Side-chain replacements in a minibinder against a RodZ-like domain

The target, Cytoskeleton protein RodZ-like C-terminal domain-containing protein from Acidocella: MAASADSWVEVTDATGNILFSRVLHAGESWPVPDESGLTLTTGNAGGTEIVTDGKTSAPLGATGVVLHNYVLTPPAAAKSPTPQAATP

The starting binder, 65 residues long: SNEYTDADRARVRKTVRFITRQAKAEGMSKKEAQKDISIMKRQLGQALPAAGEQVQDEFEKAWKE

In silico complex, binder last:
Amino acid sequence: MAASADSWVEVTDATGNILFSRVLHAGESWPVPDESGLTLTTGNAGGTEIVTDGKTSAPLGATGVVLHNYVLTPPAAAKSPTPQAATP
Amino acid sequence: SNEYTDADRARVRKTVRFITRQAKAEGMSKKEAQKDISIMKRQLGQALPAAGEQVQDEFEKAWKE
Repeated sequence: MAASADSWVEVTDATGNILFSRVLHAGESWPVPDESGLTLTTGNAGGTEIVTDGKTSAPLGATGVVLHNYVLTPPAAAKSPTPQAATP
Repeated sequence: SNEYTDADRARVRKTVRFITRQAKAEGMSKKEAQKDISIMKRQLGQALPAAGEQVQDEFEKAWKE
């Protein structure tokens, strides 16, 4: 995860613990741990990017947009919500 | 929408306390830490002004700890 502009970013794990929370300045990055169920919140989606194998993705959204609960890593497969048929 | 719940308030407090304790552990001055807090305040305050004001209040409290 990298910042192209000043961005407050926060990563929480599946239990709600903060793994990372700070303002990243342009050119700073943080390696996302290899864990399931991680979520990202950013105060500046346009300045926040995902880095994979040293390659930076497009920004997560528009500049100045607050994006919360963005899925960084998918949840563990052990949790299956009961499907609900919503047919009248 | 624009609801600012008790859960949102608790999250902001937890986050700011985390950031502030980290800044102290890294040896930042309050003035330098305030620069980062001002960015967070502005970014959250654009979406939810009450959250931005809480960021500043929680920083002041946590810094005194």

The site combines strand residues of the target, including W8, E10 and F20 to V23, with loop residues such as D6, I18, H25, G43, V66 and H68. The binder's first helix runs past target E10, I18, S21 and R22, while its second covers W8, V23 and V66. All structures and outcomes here are computed predictions, untested by experiment. Each mutant is built on the current lead, initially the starting binder, and compared with it.

1. R11Q/D36L/I39M is expected to reduce affinity sharply, and is discarded. In the starting binder, R11 forms a salt bridge with target E10 and a hydrogen bond to T41. On the second helix, D36 hydrogen-bonds to target H25, and I39 rests against target D6 and V23. Glutamine gives up the charge and leucine the hydrogen bond, but the model cannot place the mutant reliably, so the cause is uncertain.

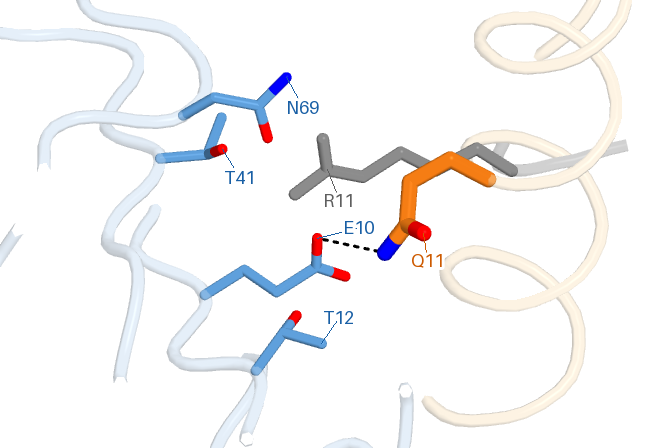
Binder R11Q beside target E10, T41 and N69, with the old side chain gray, the new one orange and target residues blue. Here and below, any dashes link polar atoms that lie close in one sampled model; the description keeps to bonds found in a majority of the models.

2. K14R/T15S/A47E scores above the starting binder and becomes the current lead. On the first helix, R14 keeps the lysine's contacts with the target's G16 backbone and I18. S15 retains the hydrogen bond to target E10 but, lacking threonine's methyl, lets go of W8. On the second helix, E47 preserves alanine's contact with target V66 and also reaches H68, hydrogen-bonding to it. That link is a plausible source of the gain, though the replacements are not tested separately.

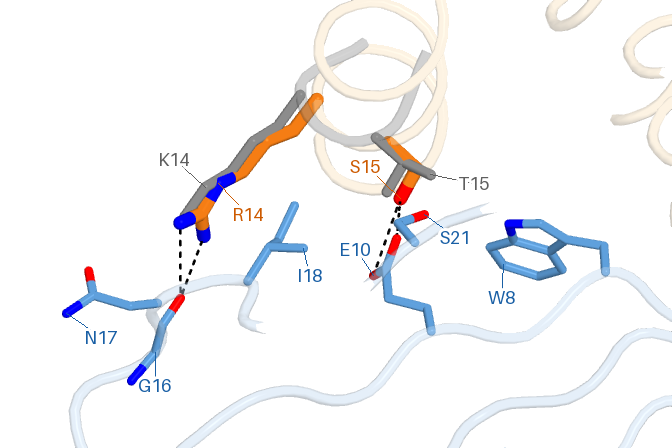
Binder T15S and K14R with target W8, E10, G16 and I18.

3. D8E/Q46N leaves predicted affinity about level, and the lead stands. The longer E8 just brushes target H68, the shorter N46 loses a faint contact with target G64, and binder R11 gives up a hydrogen bond it makes to target N69 in the lead. These look like peripheral adjustments.

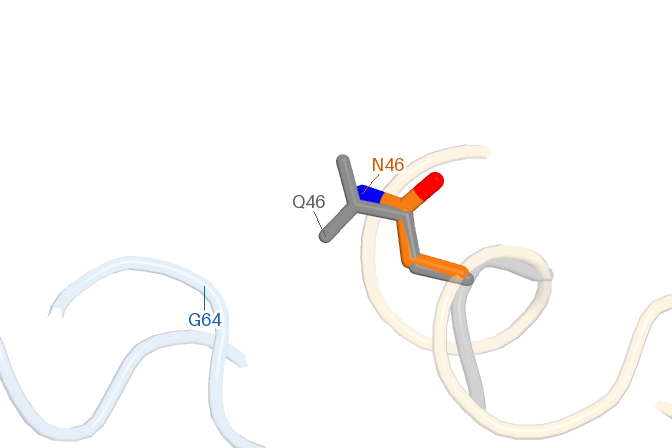
Binder Q46N near target G64.

4. With F18L/D36E, predicted affinity decreases, so neither is kept. The F18 ring spans target I18 and S21, whereas leucine reaches only I18. E36 still hydrogen-bonds to target H25 but leaves V23. Although binder S15 gains a hydrogen bond to target S21, binder R14 and Q22 lose their bonds to the target backbone, and binder E26 its salt bridge to target R22. The ring may help seat the whole first helix.

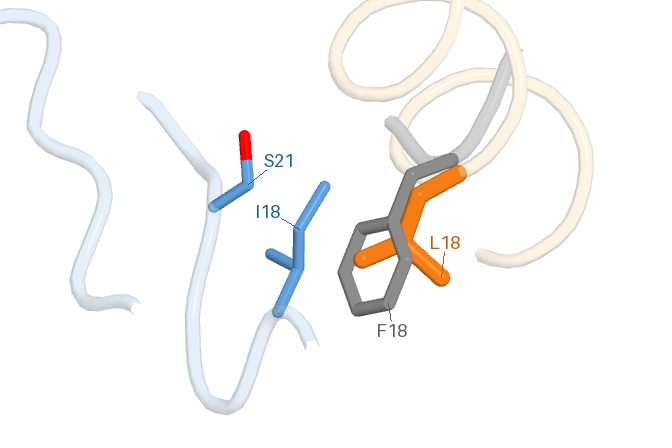
Binder F18L with target I18 and S21.

5. I19R/Q43W/L44V is far less likely to bind, by the model, and is dropped. In the lead, I19 lies against target S21, Q43 hydrogen-bonds to the target backbone at D6 and W8, and L44 touches target W8 and V66. A new charge, a bulky ring and a shorter side chain could each upset this fit, but there is no dependable model of the complex to tell them apart.

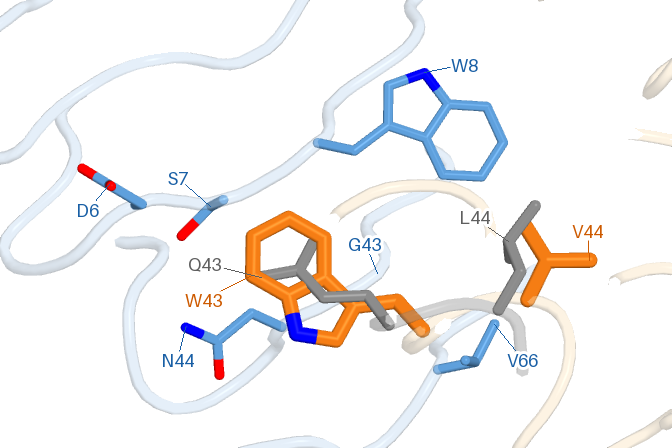
Binder Q43W and L44V among target D6, W8, G43 and V66.

6. R11Y/I39Y scores far below the lead and is set aside. Again the binder's position is uncertain. Tyrosine cannot reproduce R11's salt bridge to target E10, and its ring may be too large for the space I39 occupies beside target D6 and V23.

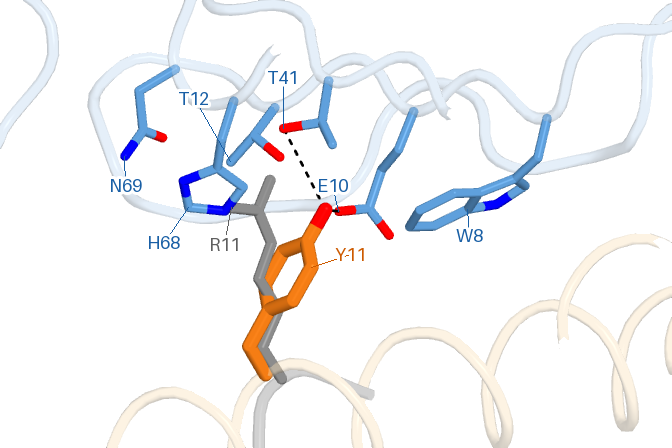
Binder R11Y near target W8, E10, T41 and N69.

7. For Q43T/E47M, predicted affinity decreases steeply, and the lead is unchanged. T43 still touches target G43 but loses glutamine's backbone hydrogen bonds, presumably for lack of reach. M47 lies against target V66 and H68 without the hydrogen bond to the histidine. Binder Q22 also lets go of the target's S21 backbone, and binder L44 of target V66. Filling the space at these positions seems a poor substitute for polar pairing.

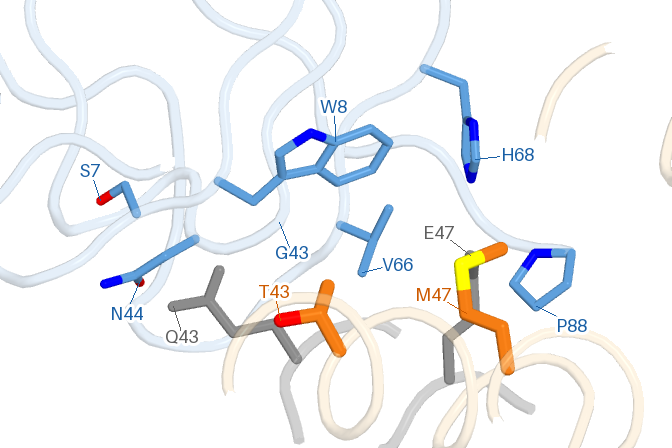
Binder Q43T and E47M with target W8, G43, V66 and H68.

8. R14L/L44R is expected to reduce affinity and is not retained. L14 cannot donate a side-chain hydrogen bond to the target's G16 backbone and only grazes I18. R44 stays against target W8 but leaves V66, a greasy neighbour better suited to leucine. Binder F18 picks up target L19, while binder R11 and Q22 lose their hydrogen bonds to target N69 and S21, respectively.

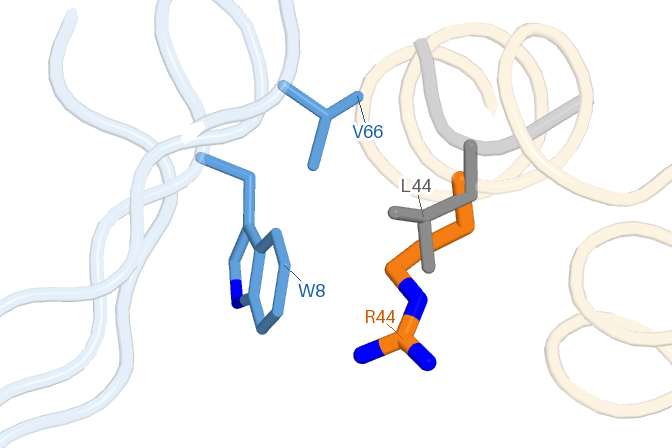
Binder L44R with target W8 and V66.

9. R11K/Q22E scores about the same as the lead, which stays in place. K11 loses arginine's links to target E10 and T41, retaining only a glancing contact with N69. E22, without glutamine's amide donor, drops the bond to the target's S21 backbone, and binder E26 parts from target R22. The contacts do not explain why so much loss costs so little.

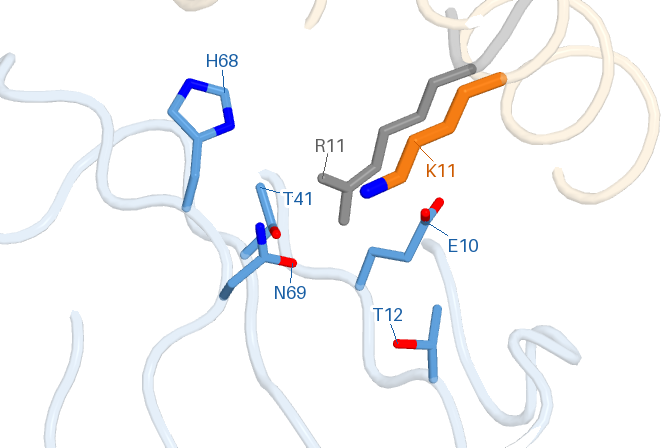
Binder R11K near target E10, T41 and N69.

10. Q22R/E26K/I39D is expected to reduce affinity greatly, and goes no further. The model finds no convincing placement for it. Electrostatics offers a possible reason: positive charges at binder positions 22 and 26 would crowd target R22, and aspartate at 39 would set a negative charge beside target D6 while removing a hydrophobic partner for V23.

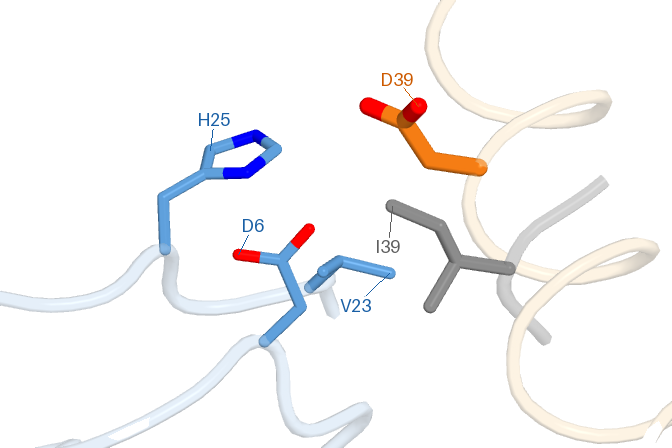
Binder I39D with target D6, V23 and H25.

11. R11T/M40L scores below the lead and is rejected. The short, neutral T11 has no lasting contact with the target, while L40 touches target W8 as methionine does. Since lysine also loses most contacts at position 11 yet is tolerated, the missing positive charge may matter here, or leucine may fit the tryptophan less well.

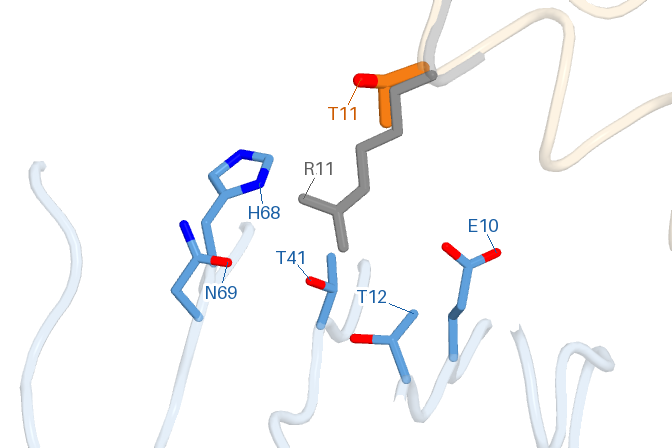
Binder R11T near target E10, T41 and N69.

12. D8E/G45A makes no appreciable difference to predicted affinity and is not adopted. As in mutant 3, E8 skims target H68 and binder R11 loses its hydrogen bond to target N69. Position 45 on the second helix stays clear of the target with either residue.

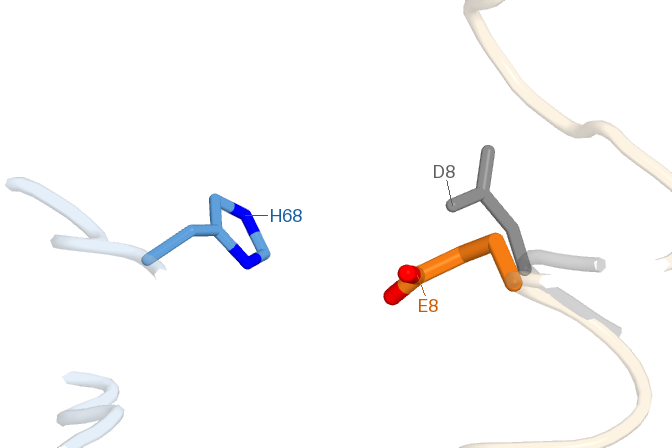
Binder D8E near target H68.

13. R11K/Q46N is expected to enhance affinity and becomes the current lead. K11 again trades the links to target E10 and T41 for a light touch on N69, and N46 withdraws from target G64. The contacts do not account for the gain, and each replacement has already appeared in a neutral mutant. Evidently the model does not require a steady salt bridge at position 11.

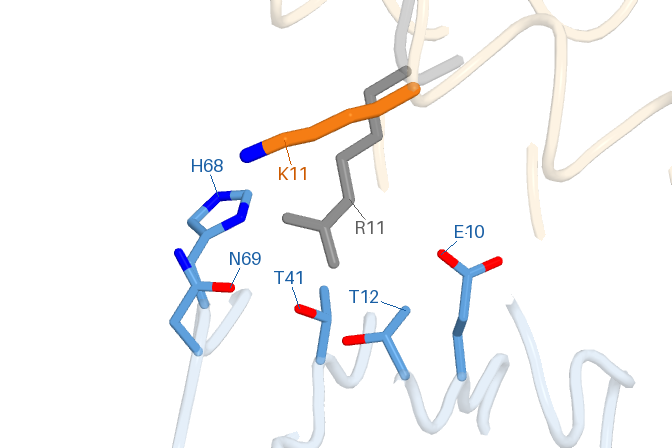
Binder R11K with target E10, T41, H68 and N69.

14. With L48I/E53R, predicted affinity increases, and this mutant takes over as the current lead. Position 48 is in the loop after the second helix and 53 is in the third helix, and neither engages the target before or after. Any effect is presumably indirect, perhaps through the binder's fold or overall charge.

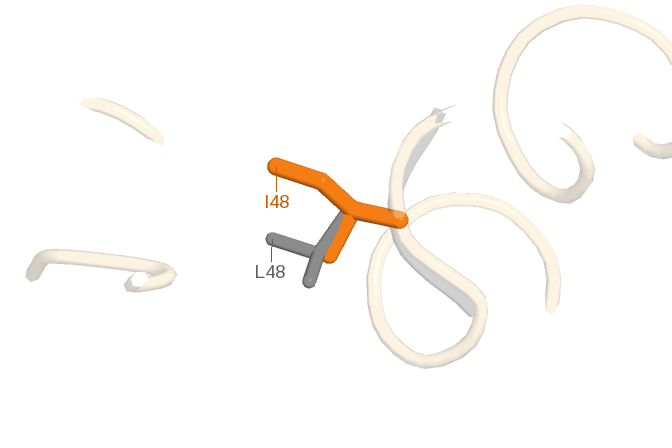
Binder L48I, with no target residue close enough to draw.

15. F18L/E26V/L44Y scores far below the lead and is discarded. L18 again loses target S21, V26 cannot form the salt bridge to target R22, and Y44 keeps target W8 but loses V66. Binder Q22 also comes away from target S21 and R22. New contacts from binder K11 to target E10, a salt bridge, and from binder I19 to target R22 apparently do not compensate.

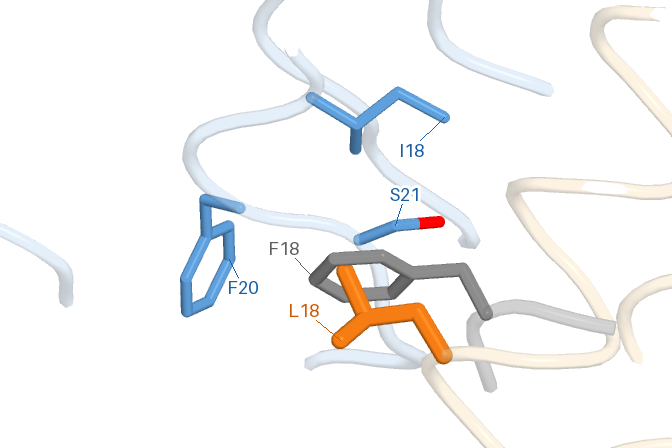
Binder F18L with target I18, F20 and S21.

16. K11L/I19V/E47K is much less likely to bind, by the model, and the lead holds. L11 settles against target H68 but carries no charge, and V19 preserves the contact with target S21. K47 loses both target V66 and H68, suggesting that a basic side chain is a poor match there. Binder S15 gains contact with target W8, while binder Q22 no longer rests against target R22.

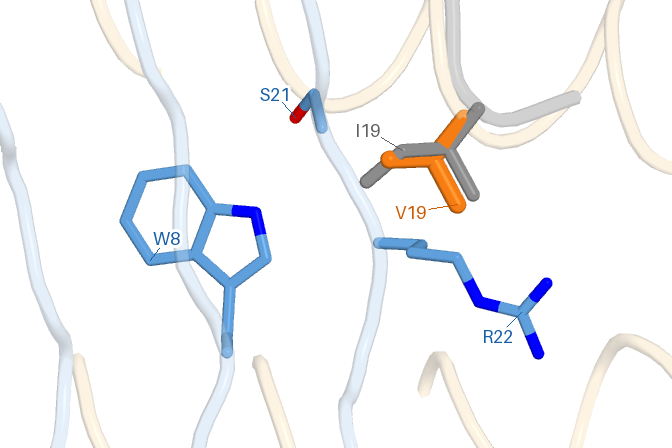
Binder I19V with target W8, S21 and R22.

The best design is mutant 14, which carries R11K/K14R/T15S/Q46N/A47E/L48I/E53R. It scores far above the starting binder, and its interface is predicted with confidence.

Its sequence: SNEYTDADRAKVRRSVRFITRQAKAEGMSKKEAQKDISIMKRQLGNEIPAAGRQVQDEFEKAWKE

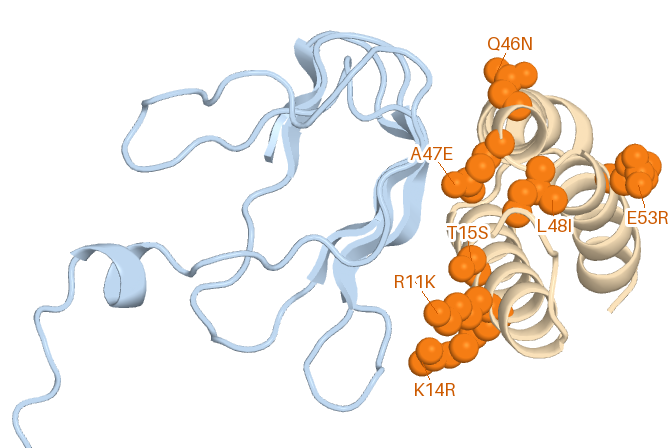
The final complex, with the target pale blue, the binder pale orange and side chains that differ from the start as orange spheres.

Because every mutant combines replacements, the preferences at individual positions are inferences. On the binder's first helix, the predictions favor a long basic residue at 14 for the target's G16 backbone and I18, a small hydroxyl at 15 for target E10, and phenylalanine at 18 with isoleucine at 19 over target I18 and S21. Binder Q22 and E26 complement target S21 and R22, though their contacts can be lost without a clear penalty. Position 11 does best with lysine or arginine, even without a steady salt bridge.

On the second helix, the predictions favor hydrophobic I39, M40 and L44 against target V23, W8 and V66, flanked by polar side chains of the right reach: D36 for target H25, Q43 for the target backbone at D6 and W8, and E47 for target H68. They argue against neutral residues at binder position 11, shrinking the ring at 18, replacing I39 or L44, removing the hydrogen-bonding groups at 14, 43 and 47, and placing like charges next to target R22 or D6.